# Nanobody mutations against an anti-sigma factor antagonist

The target was an anti-sigma factor antagonist from Deferribacterales.

Target sequence: MMKIHTEDYGQFKVLKVAGKVDILTSSEIRAKLADVARARISVLVVDLDKVVYMDSSGLATFLEGLKSMKEYGGVLRLVNVPERIDKVLKLMKLDQVFEVYDSVDEASRGK

Starting nanobody, numbered sequentially along the chain: DVQLQASGGGSVQAGGSLRLSCVASQNILSDGVMGWYRQVPGSQRERVALIFLGVSLYAGSVEGRFTISRDNAKNSIYLQMNNLKPEDSAVYYCRATLGGDYWGQGTQVTVSS

In silico complex, binder last:
């Protein structure tokens, strides 16, 4: 259904999400984001390459994570956003809120 | 078409408070992004606050002073503005994005020293 894998580089973490992100699955993502904020990770890169579906509850969950990280100066960046999800971001004007990059390497550096 | 009606602007002294309201003509609020923007003379329009499914974000210049809220039963959003500064003087616009991109007409806020 949905799977989450993490890669930990100390002050830089990658969260890889696969499958459907909706109201039924967002609680797992929320828990992982809470762990990231508790560890005060400076940069979280969220890799959406294998996400096949995301609704507004999923988008709001990542926005909540972005807000939590902002409190300690951390950043949440998106990579490999599938075309359909990118269209939803643009339609809702959330593409002006999230930082989106073409690769994990670029997202880790903010470039 | 959805219409947004912004109100609550006015003139206040620095340090004062105002509460802006924005009422939608239709129920657009459950999954939409709602927000407040402002345009100061000589500048581009800037996002002040947004609210999306209970998550709120603020521009750094207003963080801790402004609070956005939503009342779905009244099809309304609000902006509580505390500790106002002359720099907050602007026309304030509400915006909603769900199935379209809708703007209110704006309401003037003027903050005197």
């Amino acid at each position: 259904m949905m799977k989450i894998h993490t890669e930990d580089y100390g002050q830089f973490k990658v969260l890889k999400v696969a499958g459907k992100v909706d109201i039924l699955t967002s609680s797992e993502i929320r828990a992982k984001l809470a762990d990231v904020a508790r560890a005060r990770i400076s940069v979280l890169v969220v890799d959406l390459d294998k996400v096949v579906y995301m609704d507004s509850s999923g988008l709001a969950t990542f926005l909540e994570g972005l807000k939590s990280m902002k409190e300690y100066g951390g950043v949440l960046r998106l990579v490999n956003v599938p075309e359909r999800i990118d269209k939803v971001l643009k339609l809702m004007k959330l593409d002006q809120v999230f930082e989106v990059y073409d690769s994990v390497d670029e997202a880790s550096r903010g470039k | 078409d959805v219409q947004l009606q912004a109100s609550g602007g006015g003139s206040v002294q620095a340090g004062g408070s105002l509460r802006l309201s924005c009422v939608a003509s239709q129920n657009i609020l459950s999954d939409g992004v709602m927000g407040w923007y402002r345009q100061v003379p000589g500048s581009q329009r800037e996002r002040v606050a947004l609210i999306f499914l209970g998550v709120s974000l603020y521009a750094g210049s207003v963080e801790g002073r402004f609070t956005i809220s939503r009342d779905n039963a009244k099809n309304s959003i609000y902006l509580q503005m505390n500790n106002l500064k002359p720099e907050d003087s602007a026309v304030y616009y509400c915006r909603a994005t769900l199935g379209g991109d809708y703007w209110g007409q704006g309401t003037q806020v003027t903050v005197s020293s």

All structures and binding outcomes here were predicted by computation, not measured.

## Trial 1: L50I/V55I

The CDR2 mutations L50I/V55I left predicted binding essentially unchanged, so the starting design remained the template. Binder position 50 stayed peripheral, grazing target L94 and V97 instead of L63 and V97. I55 kept the valine's packing against target L63 and E64 and also reached K67, without evident benefit.

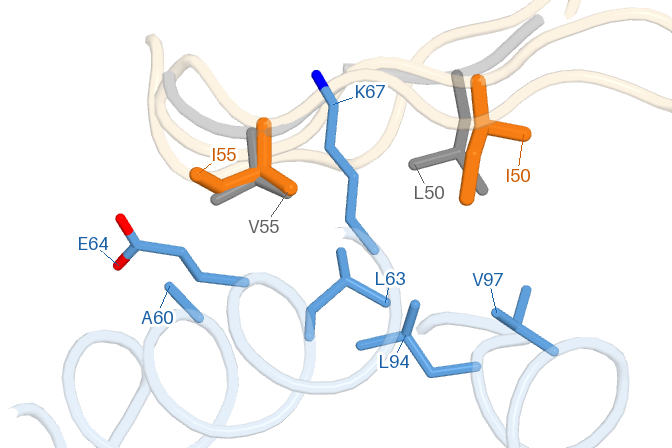
L50I/V55I near target L63, E64, K67, L94 and V97, with old side chains gray, new ones orange and target residues blue. The close-ups each come from a single predicted structure, whose polar contacts are dashed; the description keeps to bonds found in a majority of the models.

## Trial 2: D31Y/F52T

D31Y/F52T came out far behind in the prediction and could not be placed reliably on the target. Binder D31, in CDR1, had only brushed target S56 and M92, whereas F52 had covered S56, L59, A60, L63, M92 and L94. Threonine was probably too small and polar for this largely hydrophobic patch, although the tyrosine may also have contributed.

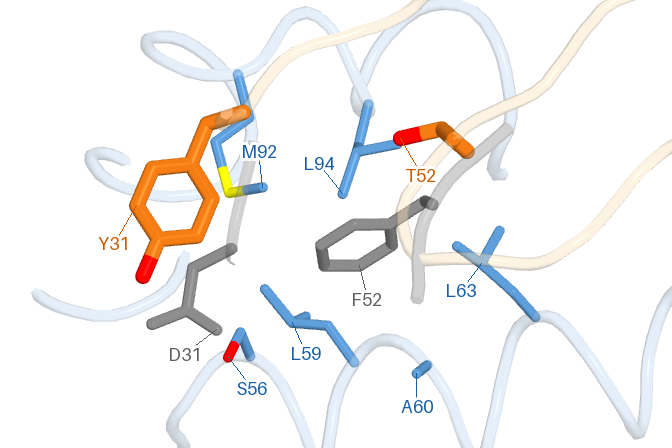
D31Y/F52T with target S56, L59, A60, L63, M92 and L94.

## Trial 3: L57W/T97R

L57W/T97R was predicted to destabilize the complex severely, and no dependable binding mode emerged. Binder L57 had rested on target L63, L66 and K67. In CDR3, T97 had packed against target M92 and K93 and hydrogen-bonded to the M92 backbone. Tryptophan may have crowded the helix, or arginine may have been repelled by K93.

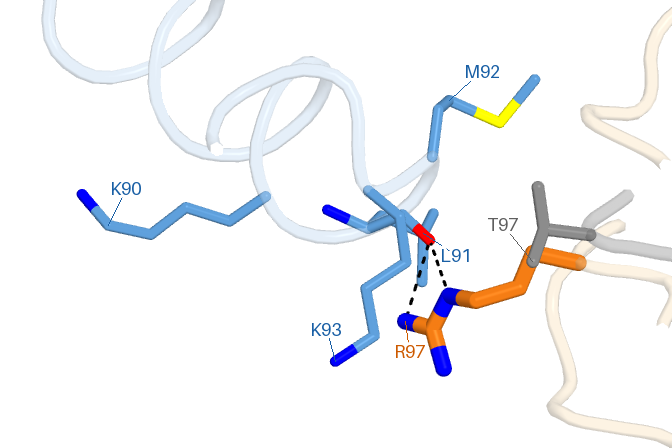
T97R beside target K90, L91, M92 and K93.

## Trial 4: D31N

D31N was predicted to boost binding and was adopted into the template. Like the aspartate, the binder's asparagine made only glancing contact with target S56 and M92. Removing a negative charge at the interface rim may have helped, but the contacts did not explain the gain.

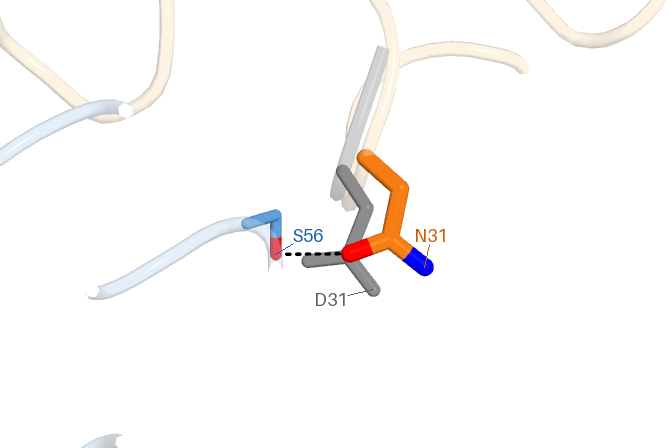
D31N next to target S56.

## Trial 5: F52L/L53S

The prediction put F52L/L53S behind the template. Binder L52 still packed against target L59, A60, L63 and M92 but no longer reached S56 or L94. S53 merely skimmed target S56 and A60, where the leucine had packed. Both side chains were smaller, so the pair probably buried less nonpolar surface.

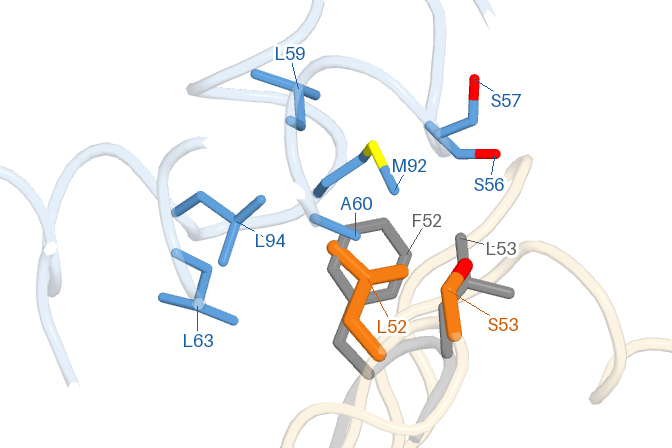
F52L/L53S with target S56, L59, A60, L63, M92 and L94.

## Trial 6: N31S/V33I

Predicted binding was greatly diminished by N31S/V33I, leaving the CDR1 variant's position on the target uncertain. Binder N31 had been marginal to the interface, while V33 had sat against target M92 and L94. That site may have lacked room for isoleucine, but an effect of the serine could not be excluded.

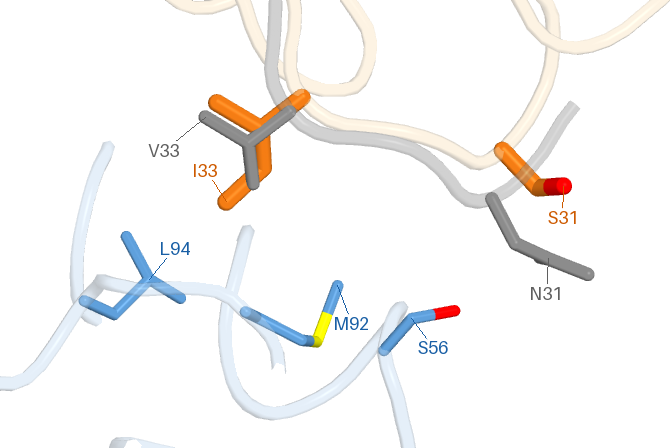
N31S/V33I near target S56, M92 and L94.

## Trial 7: N31E/S56P

N31E/S56P fell far behind in the prediction. Binder E31 retained only a light touch on target M92 and restored the negative charge removed in trial 4. The backbone of binder S56 had hydrogen-bonded to target K67, whereas P56 only packed against it. Proline restricts backbone geometry and may have distorted this stretch of CDR2.

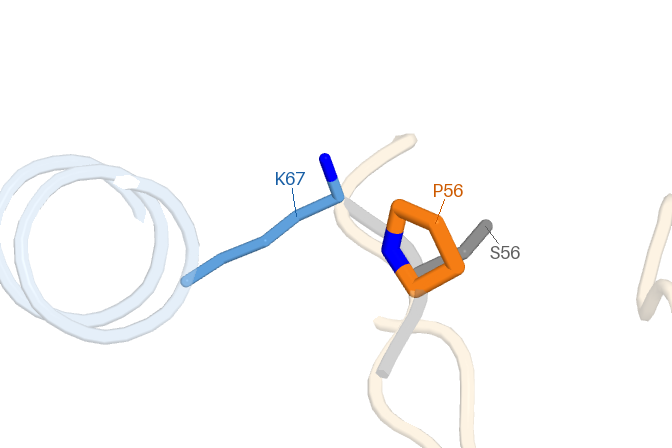
S56P beside target K67.

## Trial 8: S56E/T97V

S56E/T97V was predicted to stabilize the complex, and both mutations were carried forward. Binder E56 preserved the backbone hydrogen bond to target K67. Binder V97 gave up the threonine's bond to the target M92 backbone but still packed against M92 and K93, as suits a nonpolar side chain of similar shape. A close approach between the positive charges of binder R95 and target K93 also disappeared. That relief may have helped, though neither mutation could be credited alone.

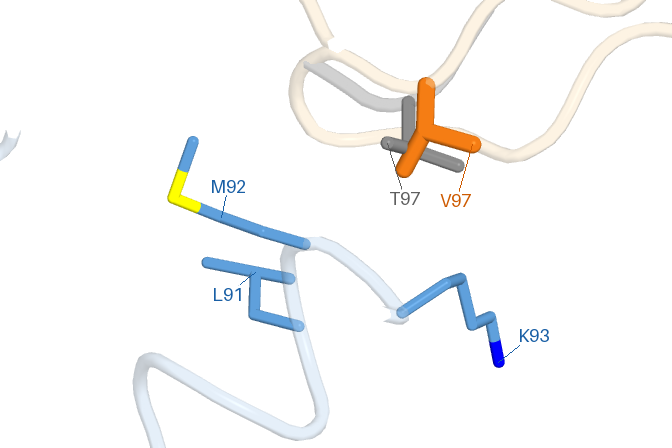
T97V against target L91, M92 and K93.

## Trial 9: Y58F/D101N

Y58F/D101N was predicted to diminish binding sharply. Binder F58 kept the backbone hydrogen bond to target K70, and N101 in CDR3 packed against target K93 as the aspartate had, so the contacts offered no explanation. The loss of a negative charge near K93, or of the tyrosine hydroxyl, may have mattered.

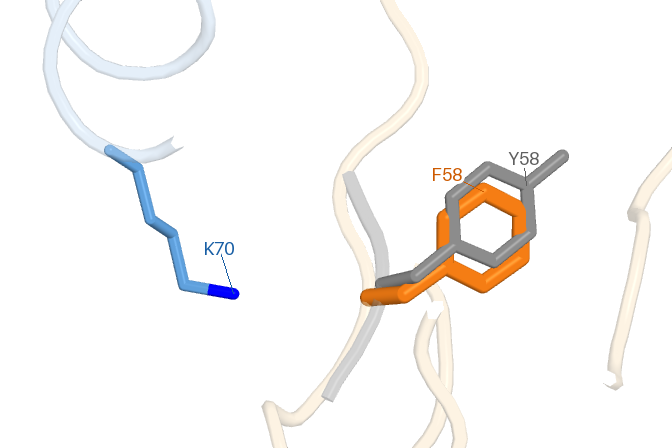
Y58F beside target K70.

## Trial 10: L29S/G54Y

L29S/G54Y came out ahead in the prediction and became the template. Binder position 29 in CDR1 had no persistent target contact before or after. In CDR2, G54 had also lacked one, but Y54 packed against target A60 and E64 and hydrogen-bonded to R30 and E64. Tyrosine, a flat ring with a hydroxyl that can both donate and accept, suited this mixed surface. It was the likelier source of the gain, although it was not tested alone.

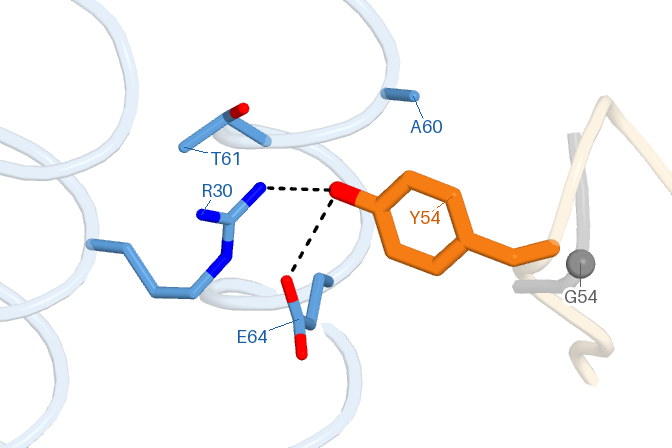
G54Y among target R30, A60, T61 and E64.

## Trial 11: Y54R/Y58W

With Y54R/Y58W, the modelled complex was strongly destabilized. Binder R54 formed a salt bridge with target E64, but it lost the tyrosine's packing and brought a positive charge close to target R30. W58 maintained the backbone hydrogen bond to target K70. Repulsion and lost packing plausibly outweighed the salt bridge, with the cost of the bulkier tryptophan unresolved.

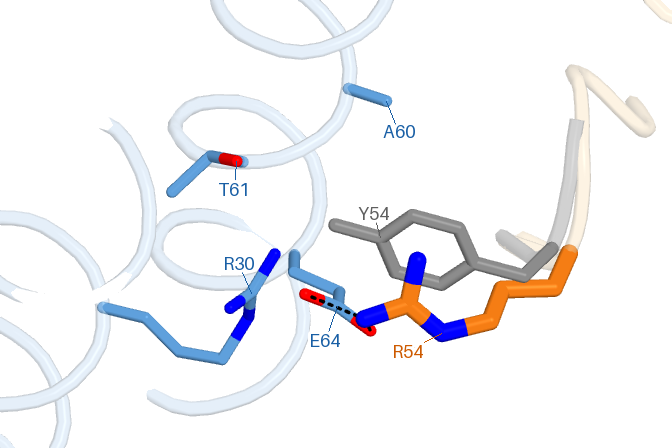
Y54R among target R30, A60, T61 and E64.

## Trial 12: R95L

R95L alone was predicted to diminish binding greatly. The binder's CDR3 arginine had packed against target K93 and hydrogen-bonded to Q96, while the shorter leucine made no lasting target contact. Packing was also lost between binder V33 and target L94, binder L57 and target K67, and binder V97 and target M92. The arginine therefore seemed to help seat the wider interface.

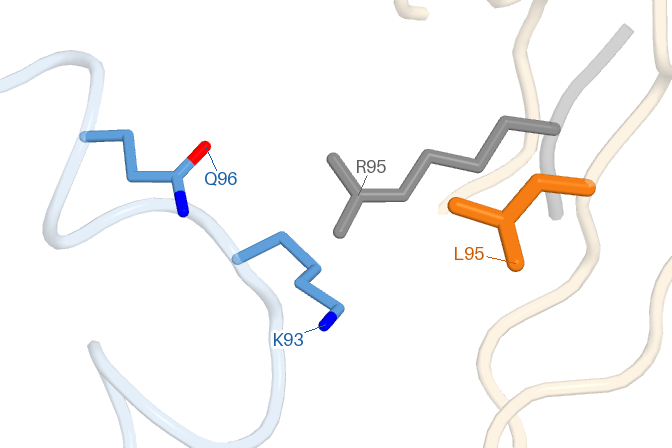
R95L near target K93 and Q96.

## Trial 13: L57W/D101W

L57W/D101W finished far behind the template in the prediction, without a trustworthy docked structure. Bulky rings replaced binder L57, which had lain against target L63, L66 and K67, and D101, which had lain against target K93. The result echoed trial 3, but W57 again had a partner mutation, this time one that removed an acidic group near a lysine.

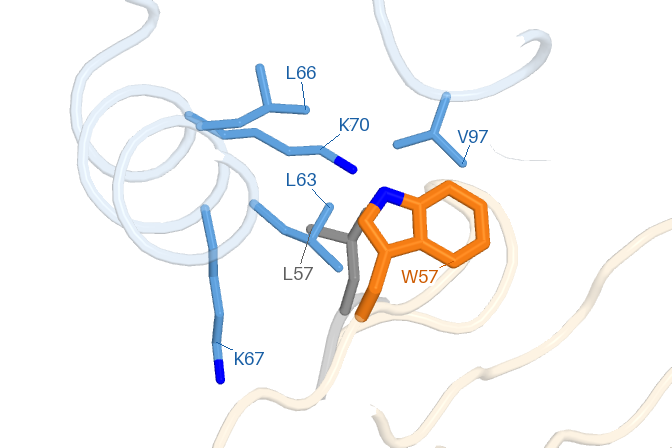
L57W with target L63, L66, K67, K70 and V97.

## Trial 14: L53W/L57R

A large destabilization was predicted for L53W/L57R, and the binding orientation was unresolved. Binder L53 had fitted against the small target residues S56 and A60, where tryptophan may have been too large. R57 would have put a positive charge at the leucine's site on target L63, L66 and K67, a poor match for both the hydrophobic residues and the lysine.

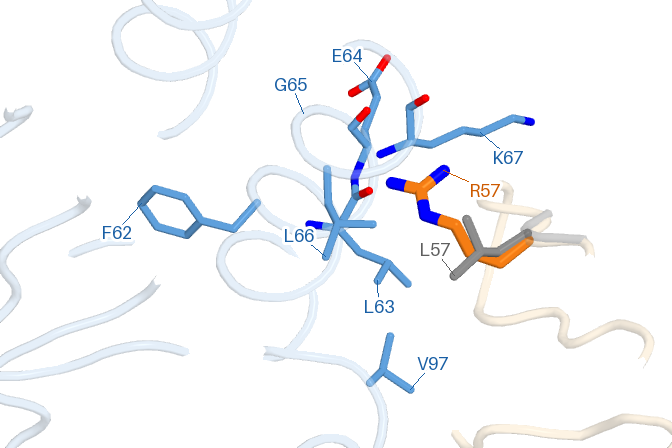
L57R laid onto the earlier design's pose, near target L63, E64, L66, K67 and V97.

## Trial 15: F52S/E56G

F52S/E56G markedly diminished predicted binding and yielded no credible arrangement of the two proteins. Serine could hardly replace the binder's F52 ring across target L59, A60, L63, M92 and L94. Glycine may also have loosened the backbone through which binder E56 had bonded to target K67.

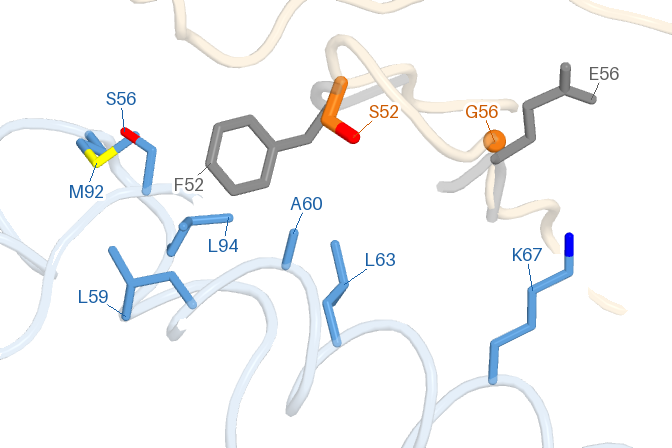
F52S/E56G laid onto the earlier design's pose, with target L59, A60, L63, K67, M92 and L94.

## Trial 16: F52L/L57E

The prediction placed F52L/L57E far behind. Binder L52 held target L59, A60 and M92 but lost S56, L63 and L94. E57 exchanged the leucine's packing on target L63, L66 and K67 for a salt bridge with K70. Binder N31 gained packing and a backbone hydrogen bond with target S56, while binder R95 lost its bond to target Q96 and came near the like charge of K93. The new polar contacts apparently could not compensate for the lost hydrophobic ones.

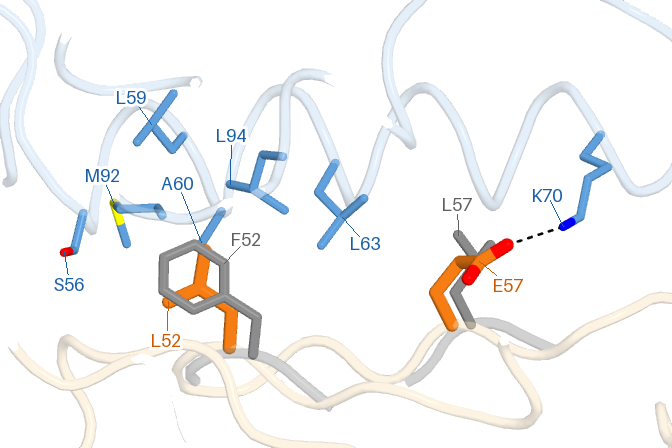
F52L/L57E with target L59, A60, L63, K70, M92 and L94.

## Trial 17: L53I/G99W

L53I/G99W was predicted to destabilize the complex substantially. Binder I53 packed against target S56 and A60 just as the leucine had. G99 in CDR3 had grazed target L91, and W99 found no stable contact. These small differences did not account for the outcome, though the loop may have depended on glycine's flexibility.

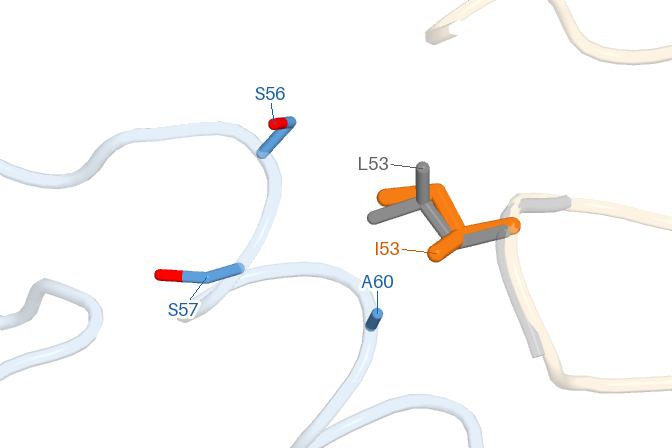
L53I against target S56, S57 and A60.

## Trial 18: L50M

L50M came out level with the template in the prediction and was not retained. The binder's methionine packed against target V97, where the leucine had only brushed L63 and V97. Together with trial 1, this suggested an edge position that tolerated several hydrophobic side chains without rewarding the change.

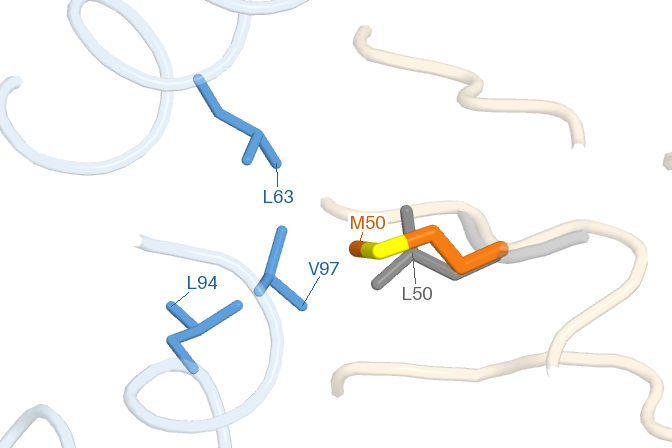
L50M near target L63, L94 and V97.

## Trial 19: F52L/L57V

Binding was predicted to be heavily diminished by F52L/L57V. Binder L52 covered only target L59, A60 and L63, and V57 reached L63 but neither L66 nor K67. As in trial 16, binder N31 gained packing and a backbone hydrogen bond with target S56, while binder R95 lost its bond to target Q96. Shrinking both side chains probably underfilled the interface and shifted the nanobody.

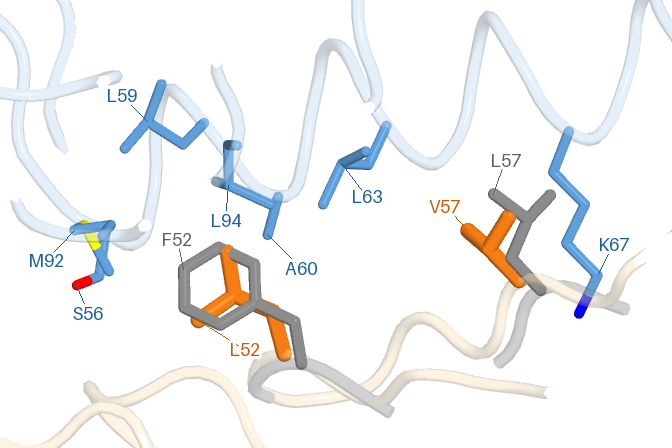
F52L/L57V with target L59, A60, L63, K67, M92 and L94.

## Final design

The best design was the template from trial 10, carrying L29S/D31N/G54Y/S56E/T97V. It came out far ahead of the starting nanobody in the prediction, and its interface was modelled with confidence.

Final sequence: DVQLQASGGGSVQAGGSLRLSCVASQNISSNGVMGWYRQVPGSQRERVALIFLYVELYAGSVEGRFTISRDNAKNSIYLQMNNLKPEDSAVYYCRAVLGGDYWGQGTQVTVSS

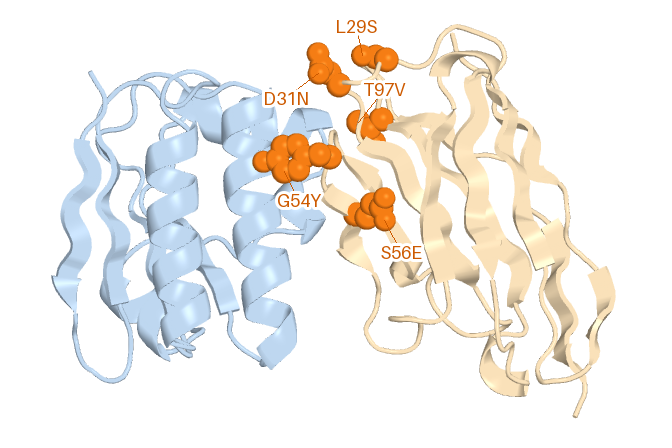
The whole final complex, with the target pale blue, the binder pale orange and the side chains that differ from the start as orange spheres.

## What this target wants from a binder

The predictions favored close hydrophobic coverage of the target's helical surface. Binder F52 supplied a large aromatic ring across target L59, A60, L63, M92 and L94. Around it, aliphatic side chains of moderate size suited binder positions 33 (valine on target M92 and L94), 53 (leucine on S56 and A60), 55 (valine on A60, L63 and E64) and 57 (leucine on L63, L66 and K67).

At the polar rim, the predictions favored binder Y54 between target R30 and E64, a neutral asparagine at binder position 31, and backbone hydrogen bonds from binder E56 and Y58 to target K67 and K70. The target's K93 loop was best met by binder V97, D101 and R95, whose long polar side chain also reached target Q96.

The predictions disfavored leucine at binder position 95 and designs with a smaller residue at 52, any tested replacement at 57, proline or glycine at 56, or an added tryptophan. Designs that traded packing for a salt bridge or introduced arginine beside a basic target residue also fared poorly. Apart from R95L, these mutations were tested in pairs, so their individual costs remained inferences.